The target was the DUF1697 domain-containing protein from Pontivivens insulae.

Target sequence: MAALKRAAIACDLTDVETYLATGNLLFQSDLKSDDVKSRLAQELEQVMGDSPALFIRTHADLTNLAAANPFSDLPGNKVMALLLDDPVEPGAIRHQTIERVEPGPGALFIGYPEGMGRSRMIVEAQARGTARNLNTISKLVEKSAA

Starting minibinder: MSAIERRLRRLAGEHFESYVVSISPYQYALAKGKSPARAERLRRLAERADAEGVEEFPEDLFFQ

Predicted complex (target, then binder):
């Protein structure tokens, strides 16, 4: 997390905050999304040795995502939004039983009615995205509100 | 930056977008040369930590 914060500061990003150990970086910038992503990736490569895949979303993007949750019958910590840039498709799904998978704006929603710990399902797209539960998404919407 | 300072900058014509950047523990582990099996284990750990609201891990958990 410290490396992410240092890289953001080096990019002249303002109001830099980190949230949760899973690697969420919040900031404000007058740059466009693609420019921010490029600059941040460059700085992370210098600080960390390699540039991890970055999934950049605006406050509006996350607001739309949270509103699109198709599994309102599940608690937020049992719904994961798998952030994906392109394409928003699951690929192969293995060992699915009661789990539910639906596409959304910029993410797949994955519902775990019995929780993640008891699920054996594997979704191919998980390897090329990053997942956050809907309580985390809602908190990120709150924290990214101007 | 304070809420007051942010308002002043907007009055001065500055336009700021609020961004959230999320990293992929799986792809980060692969980029660092970890096996797919280890990257998958890190992914599952990260997702469980997210679901439990864990705020801090030892830095070496994700960035070794």
């Amino acid at each position: 997390m410290a490396a992410l914060k240092r890289a953001a500061i080096a990019c002249d990003l303002t109001d830099v905050e980190t949230y949760l150990a899973t690697g969420n970086l919040l900031f404000q910038s007058d740059l466009k999304s693609d420019d921010v992503k490029s600059r941040l990736a460059q700085e992370l490569e210098q600080v960390m040795g390699d540039s991890p895949a970055l999934f950049i979303r605006t406050h509006a993007d996350l607001t739309n995502l949270a509103a699109a949750n198709p599994f309102s019958d599940l608690p937020g910590n049992k719904v994961m939004a798998l952030l994906l840039d392109d394409p928003v498709e699951p690929g192969a799904i293995r060992h699915q039983t009661i789990e539910r998978v639906e596409p959304g704006p910029g993410a797949l929603f994955i519902g775990y009615p019995e929780g993640m710990g008891r699920s054996r399902m594997i979704v191919e797209a998980q390897a090329r995205g990053t997942a956050r539960n809907l309580n985390t998404i809602s908190k990120l919407v709150e924290k990214s509100a101007a | 930056m304070s809420a007051i300072e942010r308002r002043l900058r907007r009055l001065a014509g500055e336009h700021f977008e609020s961004y959230v950047v999320s990293i992929s523990p799986y792809q980060y582990a692969l980029a660092k040369g970890k096996s797919p099996a280890r990257a998958e284990r890190l992914r599952r750990l990260a997702e469980r930590a997210d679901a439990e609201g864990v705020e801090e891990f030892p830095e070496d958990l994700f960035f070794q």

Every structure and outcome here was a computed prediction, not a laboratory measurement.

The first candidate changed A to E at position 51 and V to L at position 54. What this produced was essentially unaltered predicted binding, so the starting design remained the parent sequence. Binder E51 settled against target N77, while binder L54, like the valine, only grazed the target.

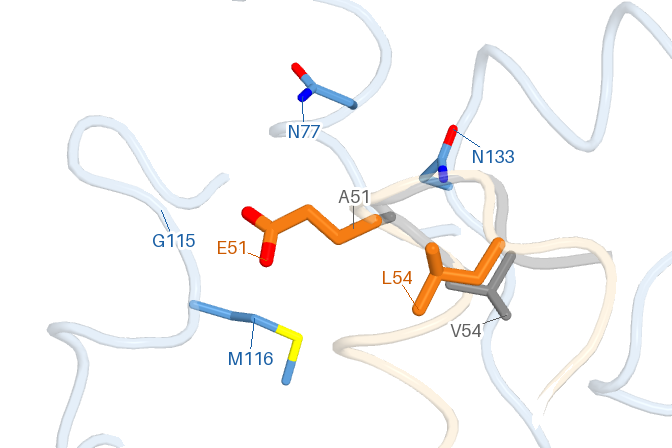
A to E at position 51 and V to L at position 54, old side chains gray and new orange, with target N77 and N133 in blue. Only one of the repeated predictions is pictured each time, with dashes for its possible hydrogen bonds; the text follows the consensus of the predictions, so the two can differ.

E to K at position 47 with D to N at position 50 showed no appreciable change in predicted affinity and was not kept. Binder K47 lost packing against target M80, M116 and A131; binder N50 kept a hydrogen bond to target T136 but none to N133. Neither acidic side chain seemed essential.

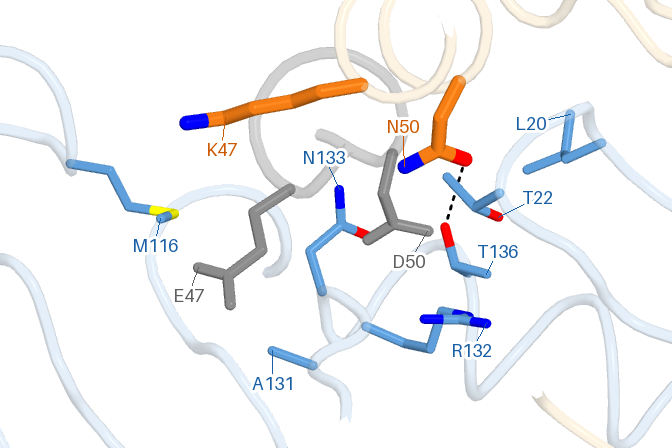
E to K at position 47 and D to N at position 50, with target M116, N133 and T136.

With V to D at position 20 and I to Y at position 23, the binder was predicted to underperform the parent sequence. Binder D20 lost target L62 and L140, greasy partners that plausibly disfavored a charge. Binder Y23 lost backbone hydrogen bonds to target G23 and R132, so either mutation could have been responsible.

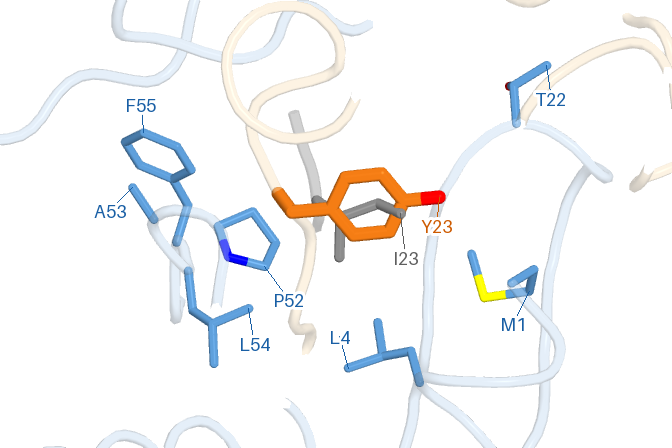
I to Y at position 23, with target L4 and P52.

Changing E to G at position 17 and I to M at position 23 hurt predicted binding. Binder G17 kept its backbone pairing but lost target T58, and glycine's flexibility may have loosened the strand. Binder M23 traded packing against target L4 and G23 for P52 and L54.

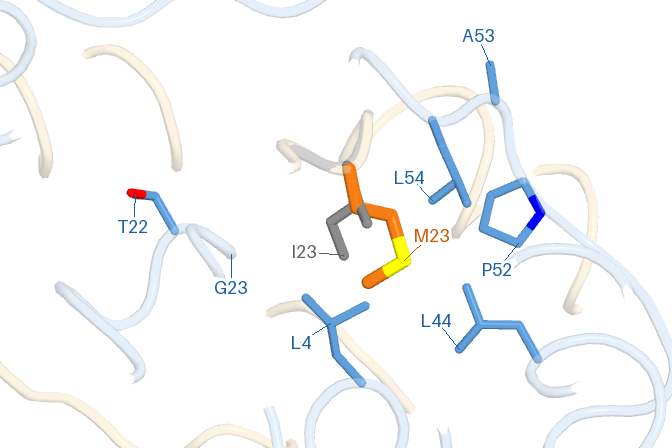
I to M at position 23, with target L4, P52 and L54.

After F to L at position 57 and F to Y at position 63, predicted affinity was higher, and this candidate became the parent sequence. Binder L57 still rested against target A21. Where F63 had hardly reached the target, Y63 lay against target T22 and hydrogen-bonded to its backbone, suggesting a use for the added hydroxyl, though neither mutation was tested alone.

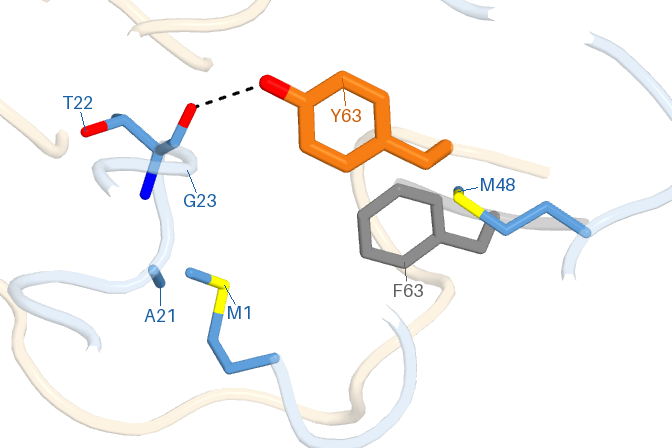
F to Y at position 63, with target T22 and M48.

What V to L at position 21 and S to I at position 24 produced was about the same modelled binding, leaving the parent sequence in place. Binder L21 stayed among hydrophobic residues, exchanging target F27 for L25. Binder I24 replaced a hydrogen bond to target G129 with packing against F55 and G129, perhaps an even trade.

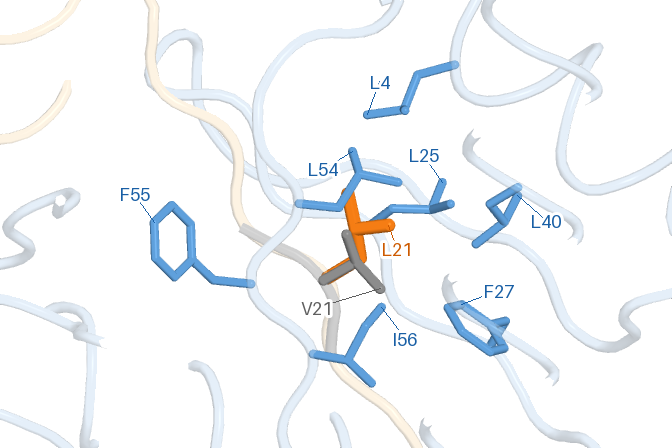
V to L at position 21, with target L25, F27, L40 and I56.

The candidate with A to L at position 49 and F to L at position 62 showed a gain in predicted affinity and was carried forward. Binder position 49 still only brushed target T22, and binder L62 kept target T22 but lost A21. These local contacts did not explain the gain, although binder S24 newly paired with the backbone of target A53.

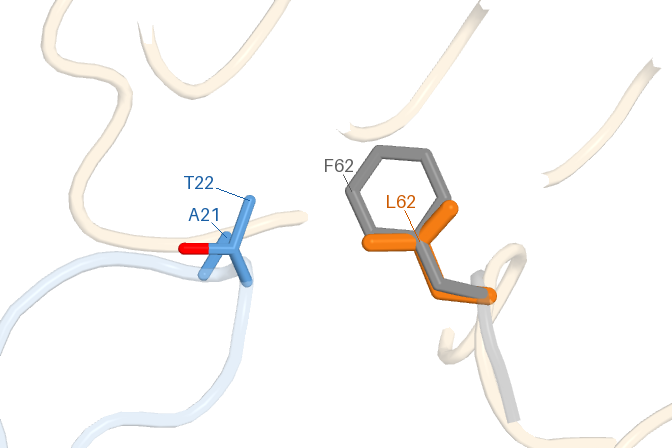
F to L at position 62, with target A21 and T22.

With V to I at position 21 and A to M at position 46, the binder was predicted to fall far below the parent sequence. Binder I21 kept valine's contacts, while M46 pressed against target A21 and T22, where alanine had made little contact. Binder Q27 and Y28 lost contacts, so the added bulk may have shifted the helices.

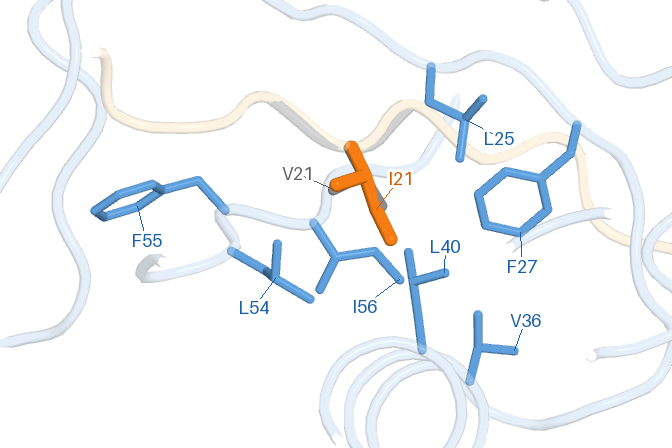
V to I at position 21, with target F27, L40, L54 and I56.

Changing E to P at position 17 and S to D at position 22 badly hurt computed binding. Binder P17 lost target T58, and binder D22 exchanged a hydrogen bond to target N24 for a salt bridge with R132. Proline may have strained the strand, or burying a carboxylate may have cost more than the bridge returned.

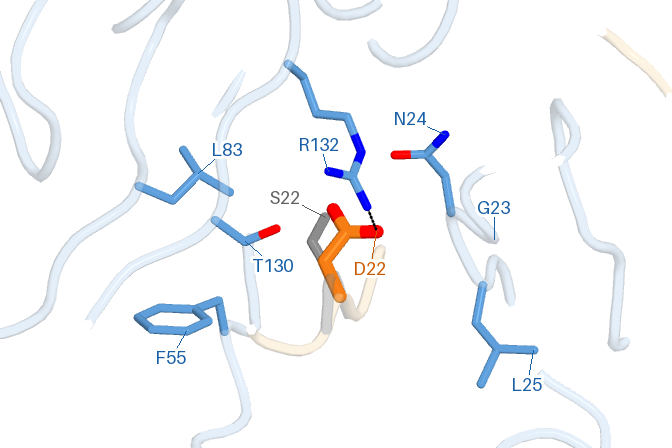
S to D at position 22, with target N24 and R132.

After A to Y at position 46 and D to L at position 50, expected affinity was much lower. Binder L50 lost the hydrogen bonds to target N133 and T136 and lay against L20 and T22 instead. Binder Y46 met target A21 and T22, as methionine had. Crowding, lost polar contacts or both could have been the cause.

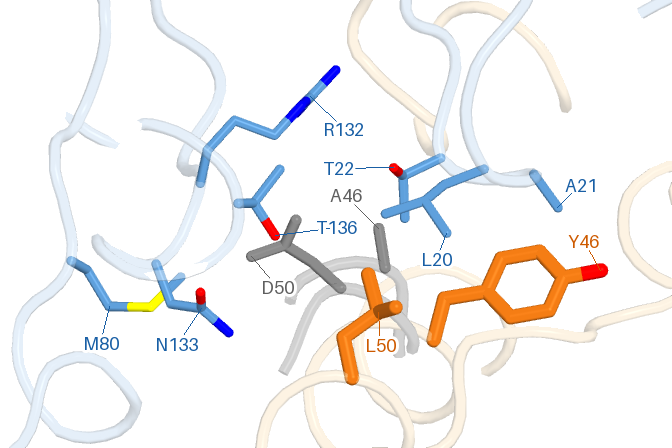
A to Y at position 46 and D to L at position 50, with target A21, T22, N133 and T136.

What Y to I at position 19 and A to Y at position 51 produced was weaker predicted binding. Binder Y19 had touched target F27, S29, S33, I56 and T58 and hydrogen-bonded to the backbones of L31 and S33; isoleucine, shorter and lacking a hydroxyl, retained only F27. A new hydrogen bond from binder Y51 to target N77 apparently did not compensate.

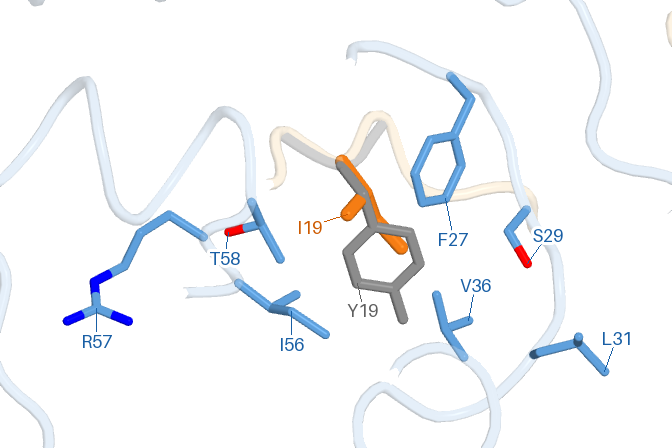
Y to I at position 19, with target F27, L31, I56 and T58.

The candidate with Y to F at position 28 and L to D at position 49 showed a large loss in modelled affinity. Without the hydroxyl, binder F28 lost its hydrogen bond to the backbone of target M48, and packing against target D50 and P52 also disappeared. Binder D49 made no lasting target contact, but aspartate might have destabilized its helix.

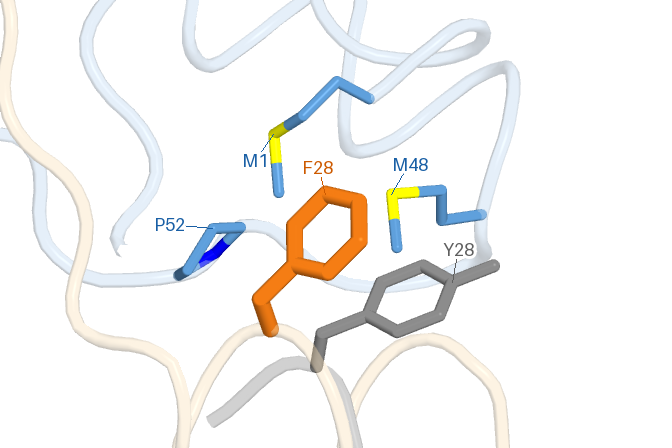
Y to F at position 28, the old binder overlaid on the new pose, with target M48 and P52.

With I to P at position 23 and L to V at position 61, the candidate was predicted to outbind the parent sequence and replaced it. Binder P23 kept packing against target L4, G23 and P52 but gave up backbone pairing with G23. Its compact ring may have suited the strand's end. Binder position 61 stayed off the target, though an indirect contribution remained possible.

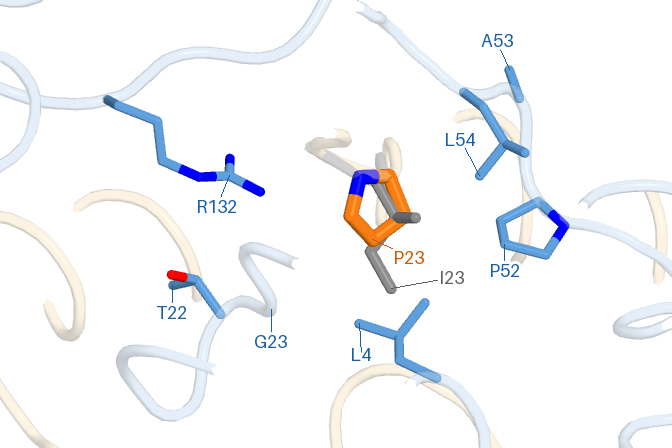
I to P at position 23, with target L4, G23 and P52.

Changing K to E at position 32 and D to K at position 50 severely hurt predicted binding, and the binder could not be placed reliably. Binder K32 had formed a salt bridge with target D50, while the binder's own D50 had sat against target R132. Either charge reversal could have introduced repulsion.

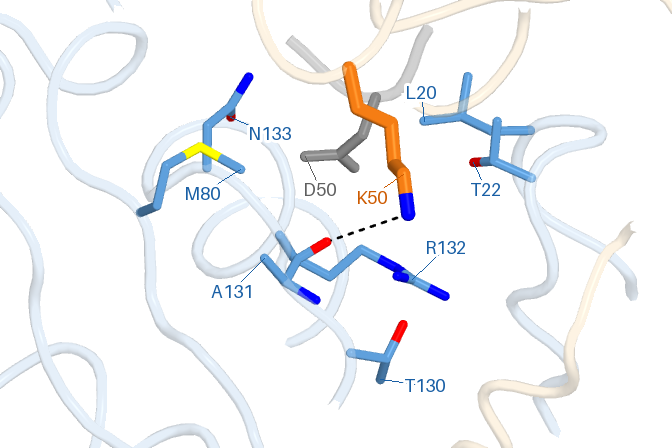
D to K at binder position 50, with target R132 and N133.

After F to D at position 16 and V to S at position 54, computed affinity was lower. Binder F16 had rested against target Q28 and D30; aspartate brought a negative charge near that same D30, probably unfavorably. Binder S54 kept its backbone bond to target A21, though neighboring binder E55 lost its own.

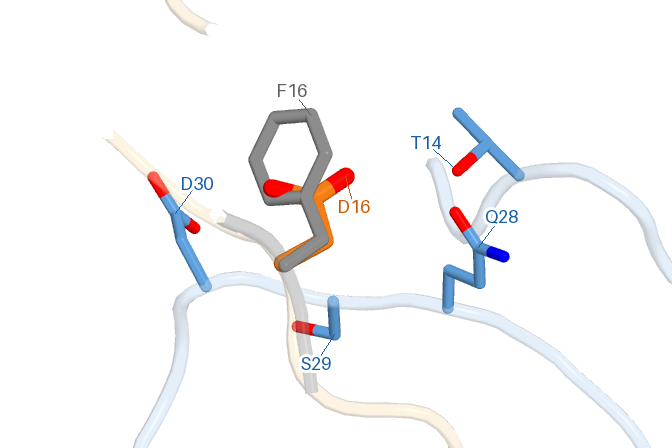
F to D at position 16, with target Q28, S29 and D30.

What A to V at position 31 and V to I at position 54 produced was far weaker predicted binding, with no trustworthy placement to explain it. Binder A31 had skimmed target D50, and binder V54 had paired with the backbone of target A21. A branched valine might have fitted poorly in the helix, but this was conjecture.

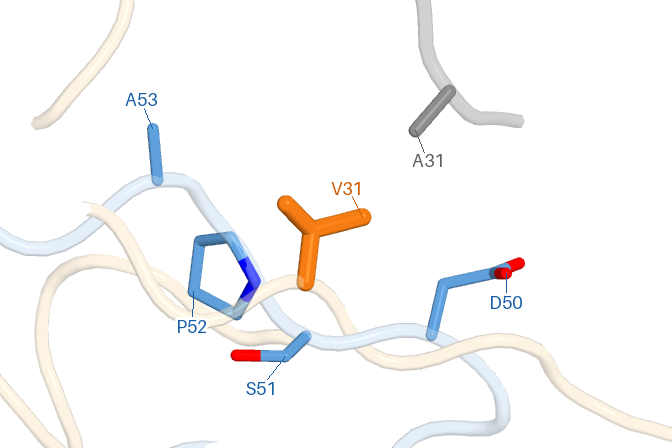
A to V at position 31, overlaid on the parent sequence's pose, with target D50, S51 and P52.

The best design carried I to P at position 23, A to L at position 49, F to L at positions 57 and 62, L to V at position 61, and F to Y at position 63. Its predicted binding was far better than the starting design's, and its interface was modelled with confidence.

Final sequence: MSAIERRLRRLAGEHFESYVVSPSPYQYALAKGKSPARAERLRRLAERLDAEGVEELPEDVLYQ

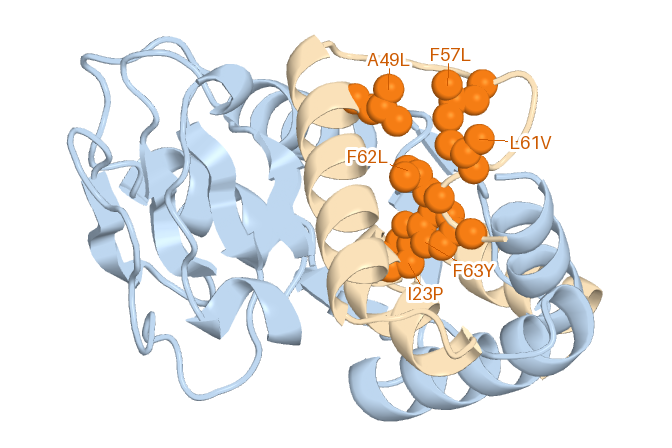
The whole final complex, with the target pale blue, the binder pale orange and side chains differing from the start as orange spheres.

The predictions favored a binder whose strand, positions 17 to 23, paired with target backbone on both sides. Along it they favored tyrosine at 19, valine at 20, valine or leucine at 21, serine at 22 and proline at 23. Beyond the strand, the favored binder offered hydrogen-bonding tyrosines at 28 and 63, lysine at 32 facing target D50, and a small polar side chain, aspartate or asparagine, at its own position 50.

Because mutations came in pairs, the warnings were inferences. The predictions disfavored candidates with aspartate at binder positions 16, 20, 22 or 49, glycine or proline at 17, long or bulky residues at 23 or 46, reversed charges at 32 and 50, or valine at 31 together with isoleucine at 54.